# Side-chain substitutions in a minibinder against a DNA repair ATPase

An arginine projects from a helix of the target, a DNA repair ATPase from Pasteurellaceae. It offers a binder both a charged tip for salt bridges and a hydrocarbon stem for nonpolar contact.

Target sequence: MQAKALTDEYNTELYTYSTYQHRFKGKLRQMVLAEMKEKPNHYFSVNELTELVLIQDGQEPIIQPQHTVSVRGALKHWLDKGVIERLEQGVTNVRWKLKV

Starting binder, 93 residues: HLSAAEKLAILADEIEAMENKKEGIDDEDAQDVAQILAMIRTALKNGAPPGEVEGSFNLLFELLDAILTDPESEREIAAHKKKHRKYIVEYAQ

Folding the sequences together gives this model.
């Protein structure tokens, strides 16, 4: 599945606002880790974690690309530290789990 | 002869073509790339302020840096960033 095939299906009228630098009030890396610690045996998707951390941060859980991009950065941070693991469940299905 | 907006639109197409050639991109990642490309294309079509266009491209590059980490992709992304810096300056004038 490639980005070009999906472009015509999006309602772009909702995405005409300017991109903000301010994405989260709290410390995103700590919020991501806290959510994963609540379910240490659960395999998280990025969208799932993004929704959870938006709620934790006191925001409406309306996921936008600036949120998921930031969460991926937090996941990479904890992956590099050896705290979490990245699991491929098929070619295009990636999940993230706390390393126990 | 191309306007700055047309150059930026072609750059978005080149980035999409690069992404389409990559194997094993996660479905969520591919959806985010498509969504940001749609944001860029809409902004350019509507004549959006330079800050909005620049911000949308920078978000795309942040995503690509996170998902495409092999040395070839890093070189390709760096080349696209260089074009973006040139064209966004033209667009802001």
């Amino acid at each position: 599945m490639q980005a070009k095939a999906l472009t015509d299906e999006y309602n772009t009228e909702l995405y005409t606002y300017s991109t903000y630098q301010h994405r989260f009030k709290g410390k995103l890396r700590q919020m991501v880790l806290a959510e994963m610690k609540e379910k240490p045996n659960h395999y998280f998707s990025v969208n799932e974690l993004t929704e959870l951390v938006l709620i934790q941060d006191g925001q409406e859980p309306i996921i936008q690309p600036q949120h998921t991009v930031s969460v991926r950065g937090a996941l990479k941070h904890w992956l590099d530290k050896g705290v979490i693991e990245r699991l491929e469940q098929g070619v295009t299905n990636v999940r993230w789990k706390l390393k126990v | 002869h191309l306007s700055a907006a047309e150059k930026l639109a072609i750059l978005a197409d080149e980035i999409e073509a690069m992404e389409n050639k990559k194997e094993g991109i996660d479905d969520e990642d591919a959806q985010d790339v498509a969504q940001i490309l749609a944001m860029i294309r809409t902004a350019l079509k509507n004549g959006a302020p330079p800050g909005e266009v620049e911000g949308s491209f920078n978000l795309l590059f942040e995503l690509l840096d996170a998902i495409l980490t092999d040395p070839e992709s890093e070189r390709e992304i760096a080349a696209h960033k260089k074009k973006h810096r040139k064209y966004i300056v033209e667009y802001a004038q």

All structures and changes in binding described here are computed predictions, not measurements.

In the starting complex this arginine, target R72, pairs with D29 and D32 on binder helix 2. From binder helix 3, L59 and L63 cover target V69, while E62 pairs with target R23. Each mutant is made from the best design so far and compared with it.

## E16S and I36M

The predicted binding outlook for E16S with I36M is strongly negative. Binder E16, on helix 1, has no steady target contact, whereas I36 rests on target P65. Flexible methionine may fit that ring less well than branched isoleucine, but the mutant cannot be placed reliably, and neither substitution is tested alone.

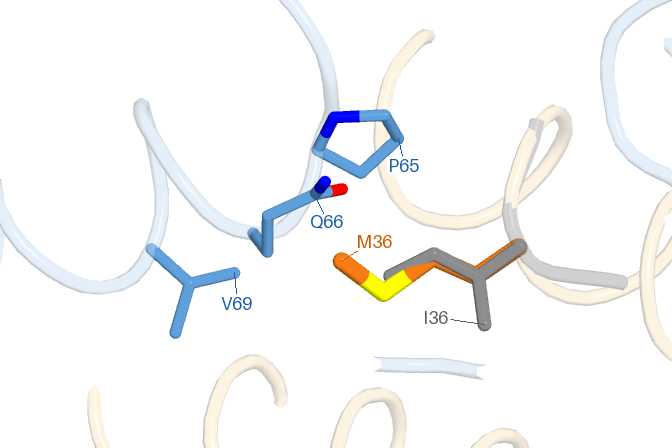
I36M overlaid on the earlier pose, with the old side chain gray, the new one orange, and target P65, Q66 and V69 blue. These views use one predicted model apiece and draw its polar contacts as dashes; only those that persist from model to model count as bonds in the text.

## I36Y and L59K

By the model's reckoning, the mutant with I36Y and L59K is a far weaker binder. Both original side chains touch target P65, and binder L59 also meets target Q66 and V69. No dependable pose emerges, perhaps because this largely nonpolar patch suits neither a bulky ring nor a charge.

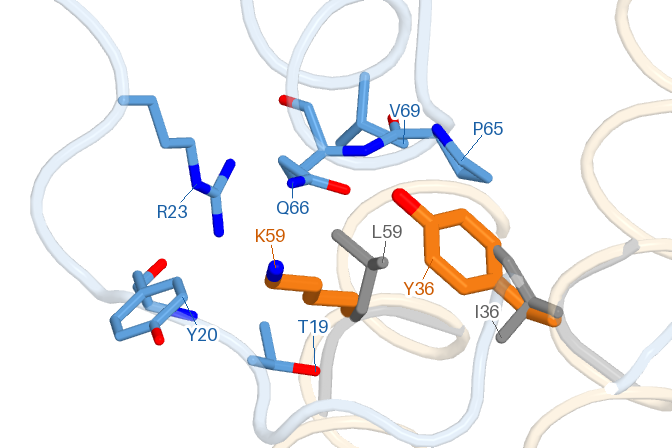
L59K and I36Y overlaid on the earlier pose, near target Y20, P65, Q66 and V69.

## Q31L and E52S

Q31L with E52S registers as a predicted regression. Originally, binder Q31 lies against target L6, and binder E52 grazes target T16. The mutant's placement is uncertain, and these modest contacts do not explain the loss.

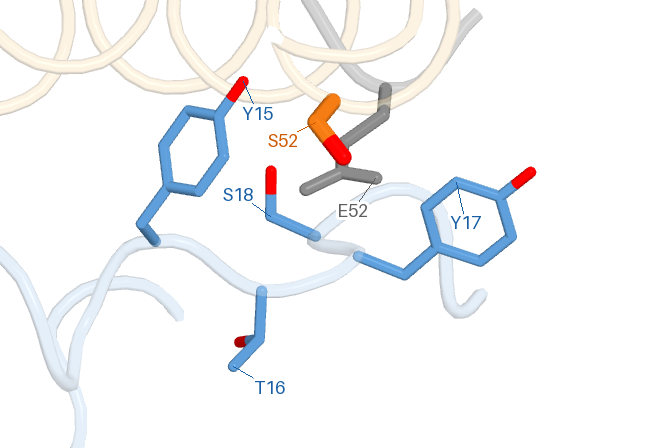
E52S near target Y15, T16, Y17 and S18.

## E52N and L63V

The mutant with E52N and L63V is expected to engage the target far less strongly. Binder E52 is peripheral, but L63 lies against target V69 and R72. Shorter valine may fail to reach them, although without a reliable pose or separate tests the cause stays open.

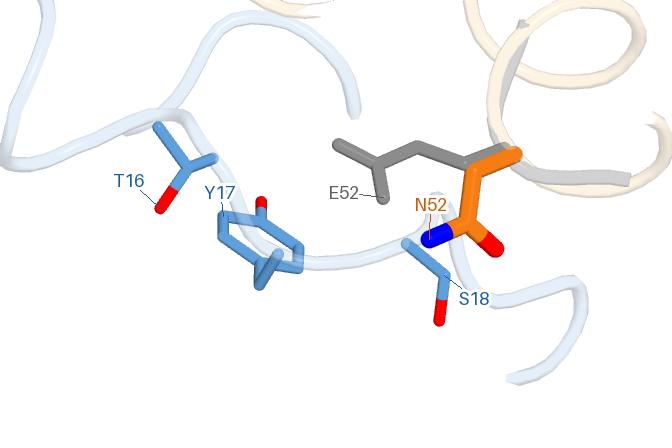
E52N overlaid on the earlier pose, near target T16, Y17 and S18.

## E28W and G55F

For E28W with G55F, the computed outlook is sharply negative. Binder E28 hydrogen-bonds to target S45 and N47 and to the backbone of V46 and N47, while binder G55 skims target T19. Tryptophan cannot reproduce that carboxylate network, and phenylalanine needs much more room than glycine. Either could explain why no convincing complex appears.

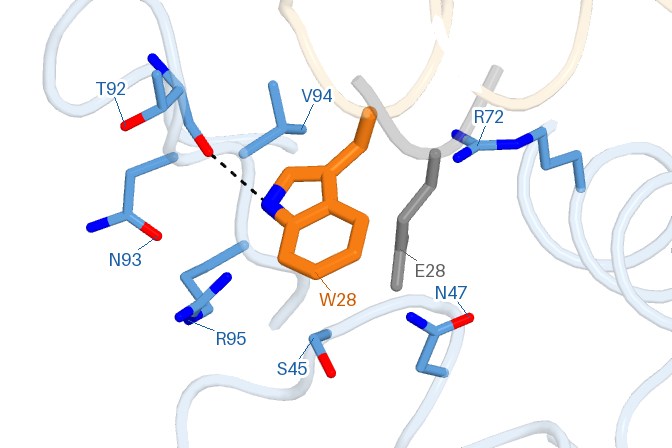
E28W near target S45, N47, R72 and V94.

## A30R

The model rates A30R a weaker binder than the best design so far. Binder A30, on helix 2, has no lasting target contact, and the mutant has no trustworthy pose, so contacts leave this result unexplained.

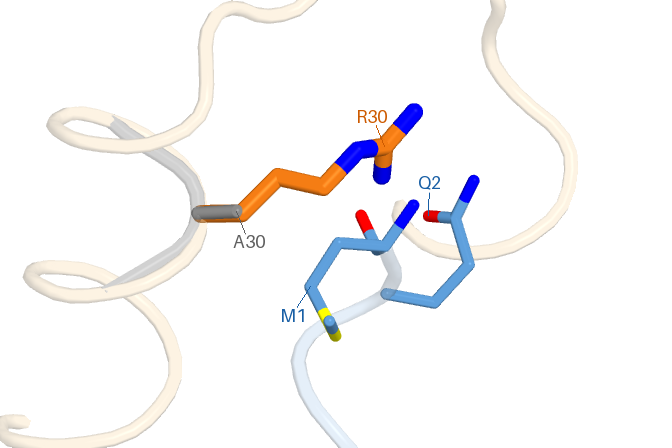
A30R overlaid on the earlier pose, near target M1 and Q2.

## E19N and E62D

E19N with E62D marks a large predicted regression. Binder E19 has no steady target partner, but E62 forms a salt bridge with target R23 and touches target V69. Aspartate keeps the charge on a shorter chain, so lost reach is a plausible cause, though the mutant's pose is unresolved and E19N may contribute.

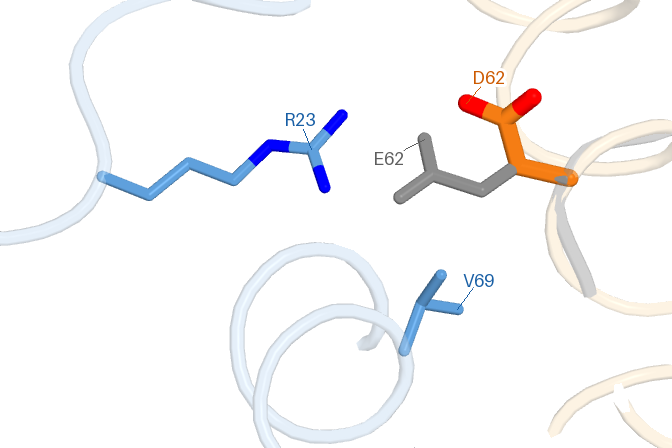
E62D overlaid on the earlier pose, near target R23 and V69.

## D26A and S56H

With D26A and S56H, the binder is predicted to engage the target far more strongly. In a binder loop, A26 keeps the contact that aspartate makes with target V94, without the charge. On helix 3, S56 has no steady target contact, whereas H56 lies against target Y20 and hydrogen-bonds to it, as a polar ring can.

The pose also shifts, bringing binder L59 against target Y20 and binder E28 against target V46. The credit cannot be divided, and both substitutions are carried forward.

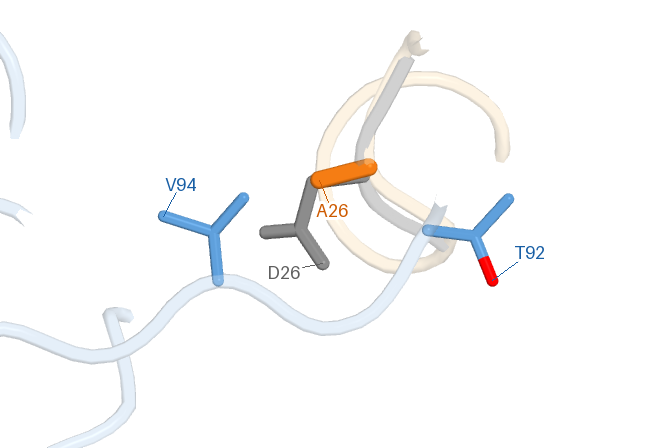
D26A near target T92 and V94, with the old binder overlaid on the new pose.

## E54Y and L59R

The modelled outlook for E54Y with L59R is strongly negative. Binder E54 only brushes target Y17, but L59 now sits among target Y20, P65, Q66 and V69. The mutant finds no reliable placement. As with L59K, a charge in this patch is a likely problem, though again it is not tested alone.

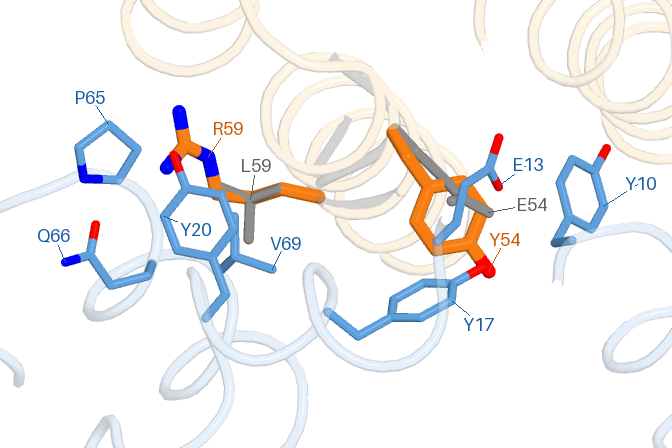
L59R and E54Y overlaid on the earlier pose, near target Y17, Y20, P65 and V69.

## Q35K

By the model's reckoning, Q35K makes a stronger binder, and it is carried forward. On binder helix 2, glutamine and lysine both lean on target P65. Lysine's longer hydrocarbon stem may suit the ring, or its charge may suit this acidic binder helix, but the unchanged contact does not settle the reason.

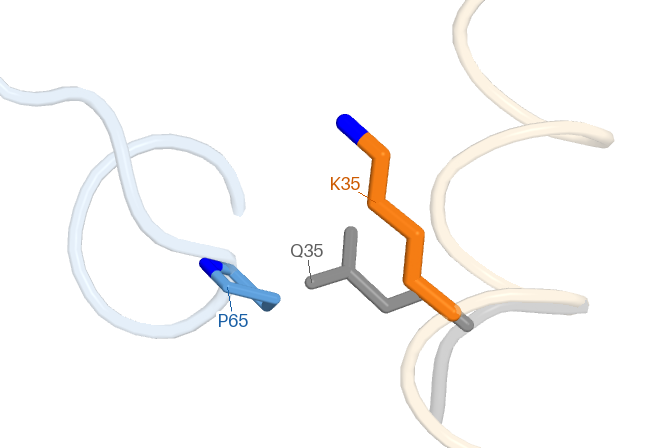
Q35K beside target P65.

## E54L

E54L registers essentially no predicted change. Binder E54 by now rests against target Y15, and leucine keeps that contact while adding target L14. The extra nonpolar contact brings no evident benefit, and the substitution is not kept.

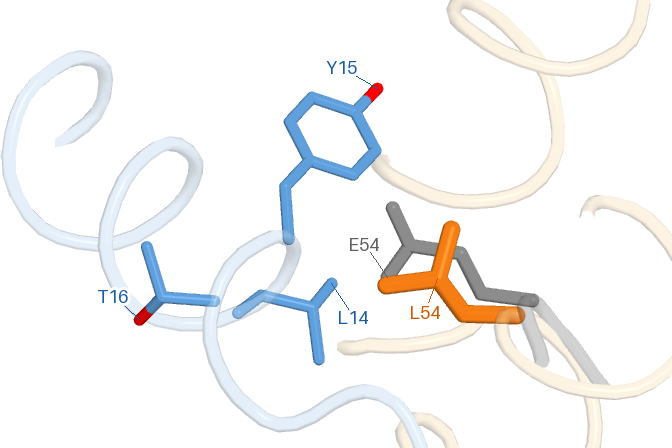
E54L near target L14, Y15 and T16.

## E28M and L63D

The mutant with E28M and L63D is expected to bind far less strongly. Methionine cannot replace the hydrogen bonds from binder E28 to target S45, V46 and N47, and aspartate puts a charge where binder L63 covers target V69 and R72. Either may be responsible, since no dependable complex is available to inspect.

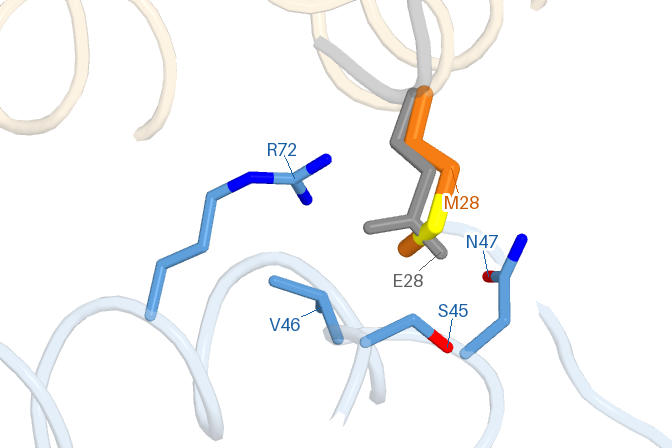
E28M overlaid on the earlier pose, near target S45, V46, N47 and R72.

## L63F and V89K

For L63F with V89K, the predicted outlook is very poor. Binder F63 still meets target V69 and R72, but K89, on helix 4, loses valine's contact with target Y15. The pose shifts: binder E28 loses its packing with target V46 and its backbone hydrogen bond to R72, and binder G51 loses its backbone hydrogen bond to target T19. The larger ring, the lost valine or both may displace the binder.

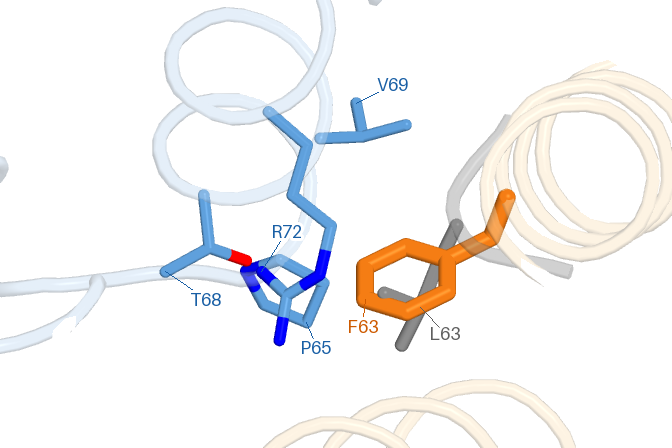
L63F near target P65, T68, V69 and R72.

## A26Y and G51E

The model judges the mutant with A26Y and G51E a weaker binder. Binder Y26 keeps target V94, adds T92 and N93, and hydrogen-bonds to target E88. Binder E51, however, loses glycine's backbone hydrogen bond to target T19 and only grazes target A3. That loss may outweigh the gains, or the tyrosine may itself be unhelpful.

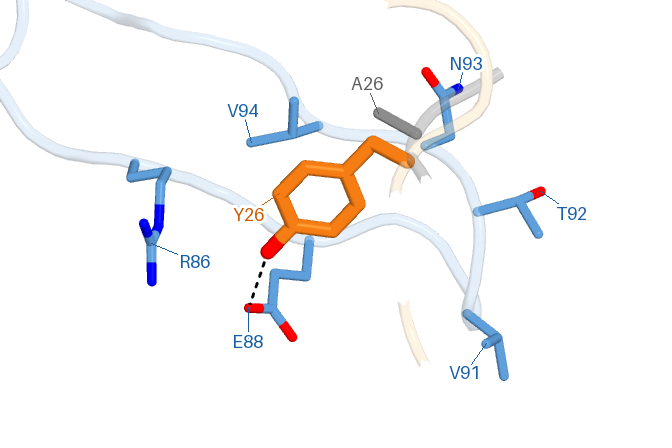
A26Y near target E88, T92, N93 and V94.

## E54D and A92G

E54D with A92G leaves predicted binding about the same, and neither is kept. Binder D54 preserves the contact with target Y15, while glycine at binder position 92 nearly loses alanine's contact with that ring. This suggests that the methyl group contributes little.

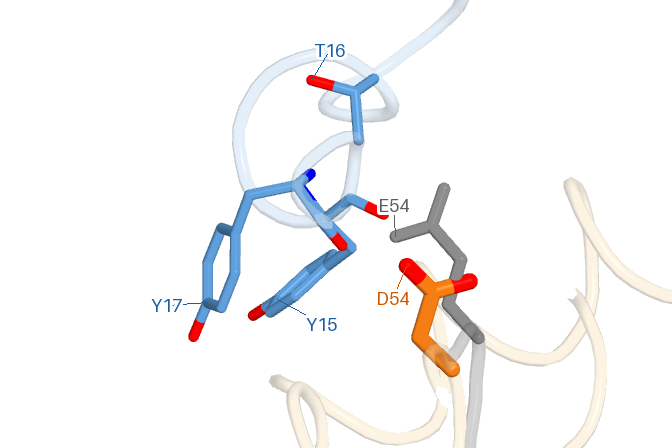
E54D near target Y15, T16 and Y17.

## E54N and A66L

With E54N and A66L, the binder is computed to engage the target more strongly. Binder N54 gives up target Y15. Binder A66 scarcely reaches target R72, but L66 lies across R72, G73 and K76, where glycine presumably leaves room between the long side chains.

Elsewhere, binder E52 and H56 gain contact with target Y17, while binder G51 loses its bond to target T19. The leucine offers a plausible explanation, but its effect is not isolated. Both substitutions are carried forward.

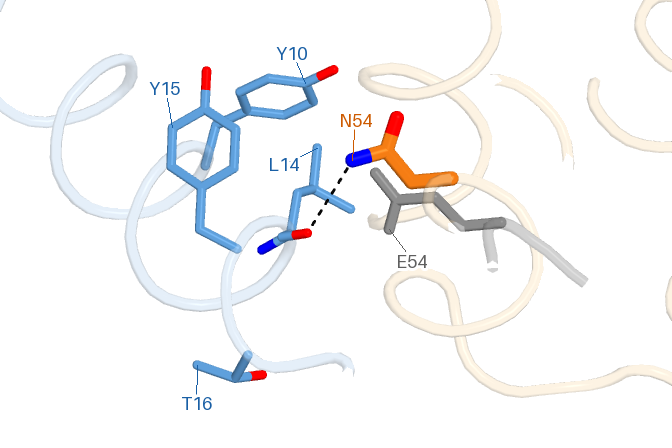
E54N near target Y10, L14, Y15 and T16.

## I36W

The predicted outlook for I36W is strongly negative. Tryptophan keeps isoleucine's contact with target P65 and adds target Y20, so contacts alone do not explain the loss. Together with the methionine and tyrosine mutants, it suggests that binder position 36 needs a compact shape.

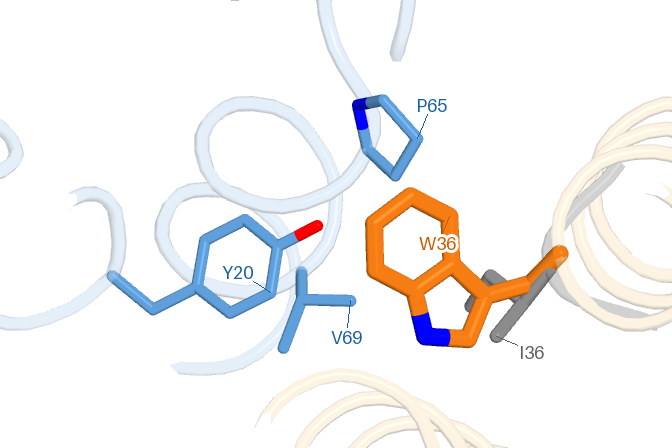
I36W near target Y20, P65 and V69.

## E74K and I88L

By the model's reckoning, the mutant with E74K and I88L binds about as well as the best design so far. Both positions lie on binder helix 4, with no steady target contact before or after. Neither substitution is kept.

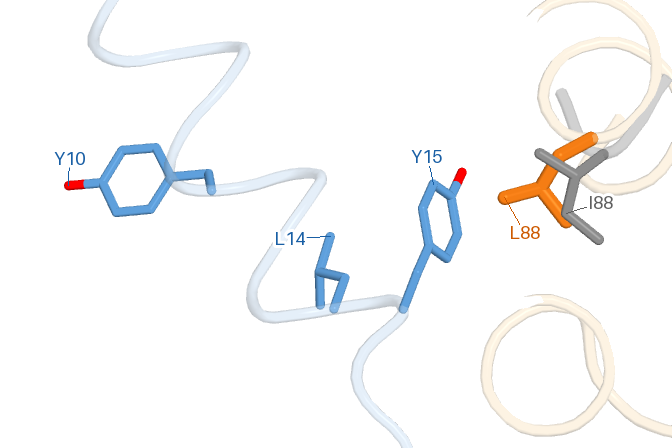
I88L with target Y10, L14 and Y15.

## D26A, Q35K, E54N, S56H and A66L together

The best design overall combines these substitutions. Its interface is modelled with confidence, and it is predicted to bind far better than the starting design.

Final sequence: HLSAAEKLAILADEIEAMENKKEGIADEDAQDVAKILAMIRTALKNGAPPGEVNGHFNLLFELLDLILTDPESEREIAAHKKKHRKYIVEYAQ

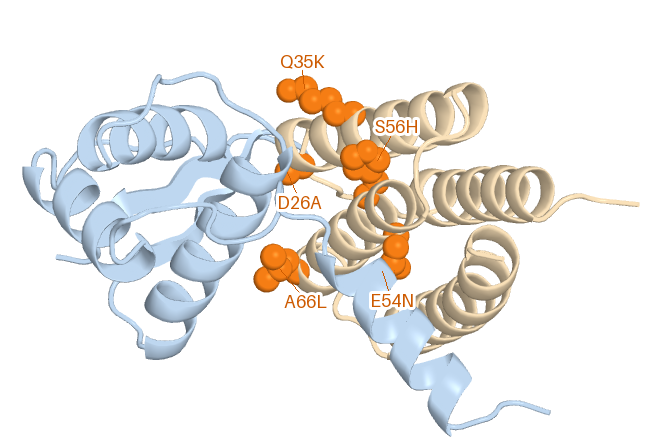
The final complex, with the target pale blue, the binder pale orange, and side chains that differ from the start as orange spheres.

The predictions favor an acidic cluster on binder helix 2: D27 bonding to target T92, E28 to target S45, V46 and N47, and D29 and D32 pairing with target R72. On helix 3, they favor keeping glutamate at binder position 62, opposite target R23.

Beside these polar contacts, they favor medium-sized aliphatic side chains, with binder I36, L59, L63 and L66 covering the target helix from P65 to K76. Lysine is preferred to glutamine at binder position 35. Binder H56, against target Y17 and Y20, is favored in company with a small A26, just as L66 is in company with N54. Binder position 54 also tolerates leucine and aspartate.

The predictions argue against a bulky ring at binder position 36. Less directly, through paired substitutions, they argue against replacing binder E28, shortening E62, placing a charge at 59 or 63, or changing the size of L63. On this target, they favor a good fit of shape and chemistry over simply touching more residues.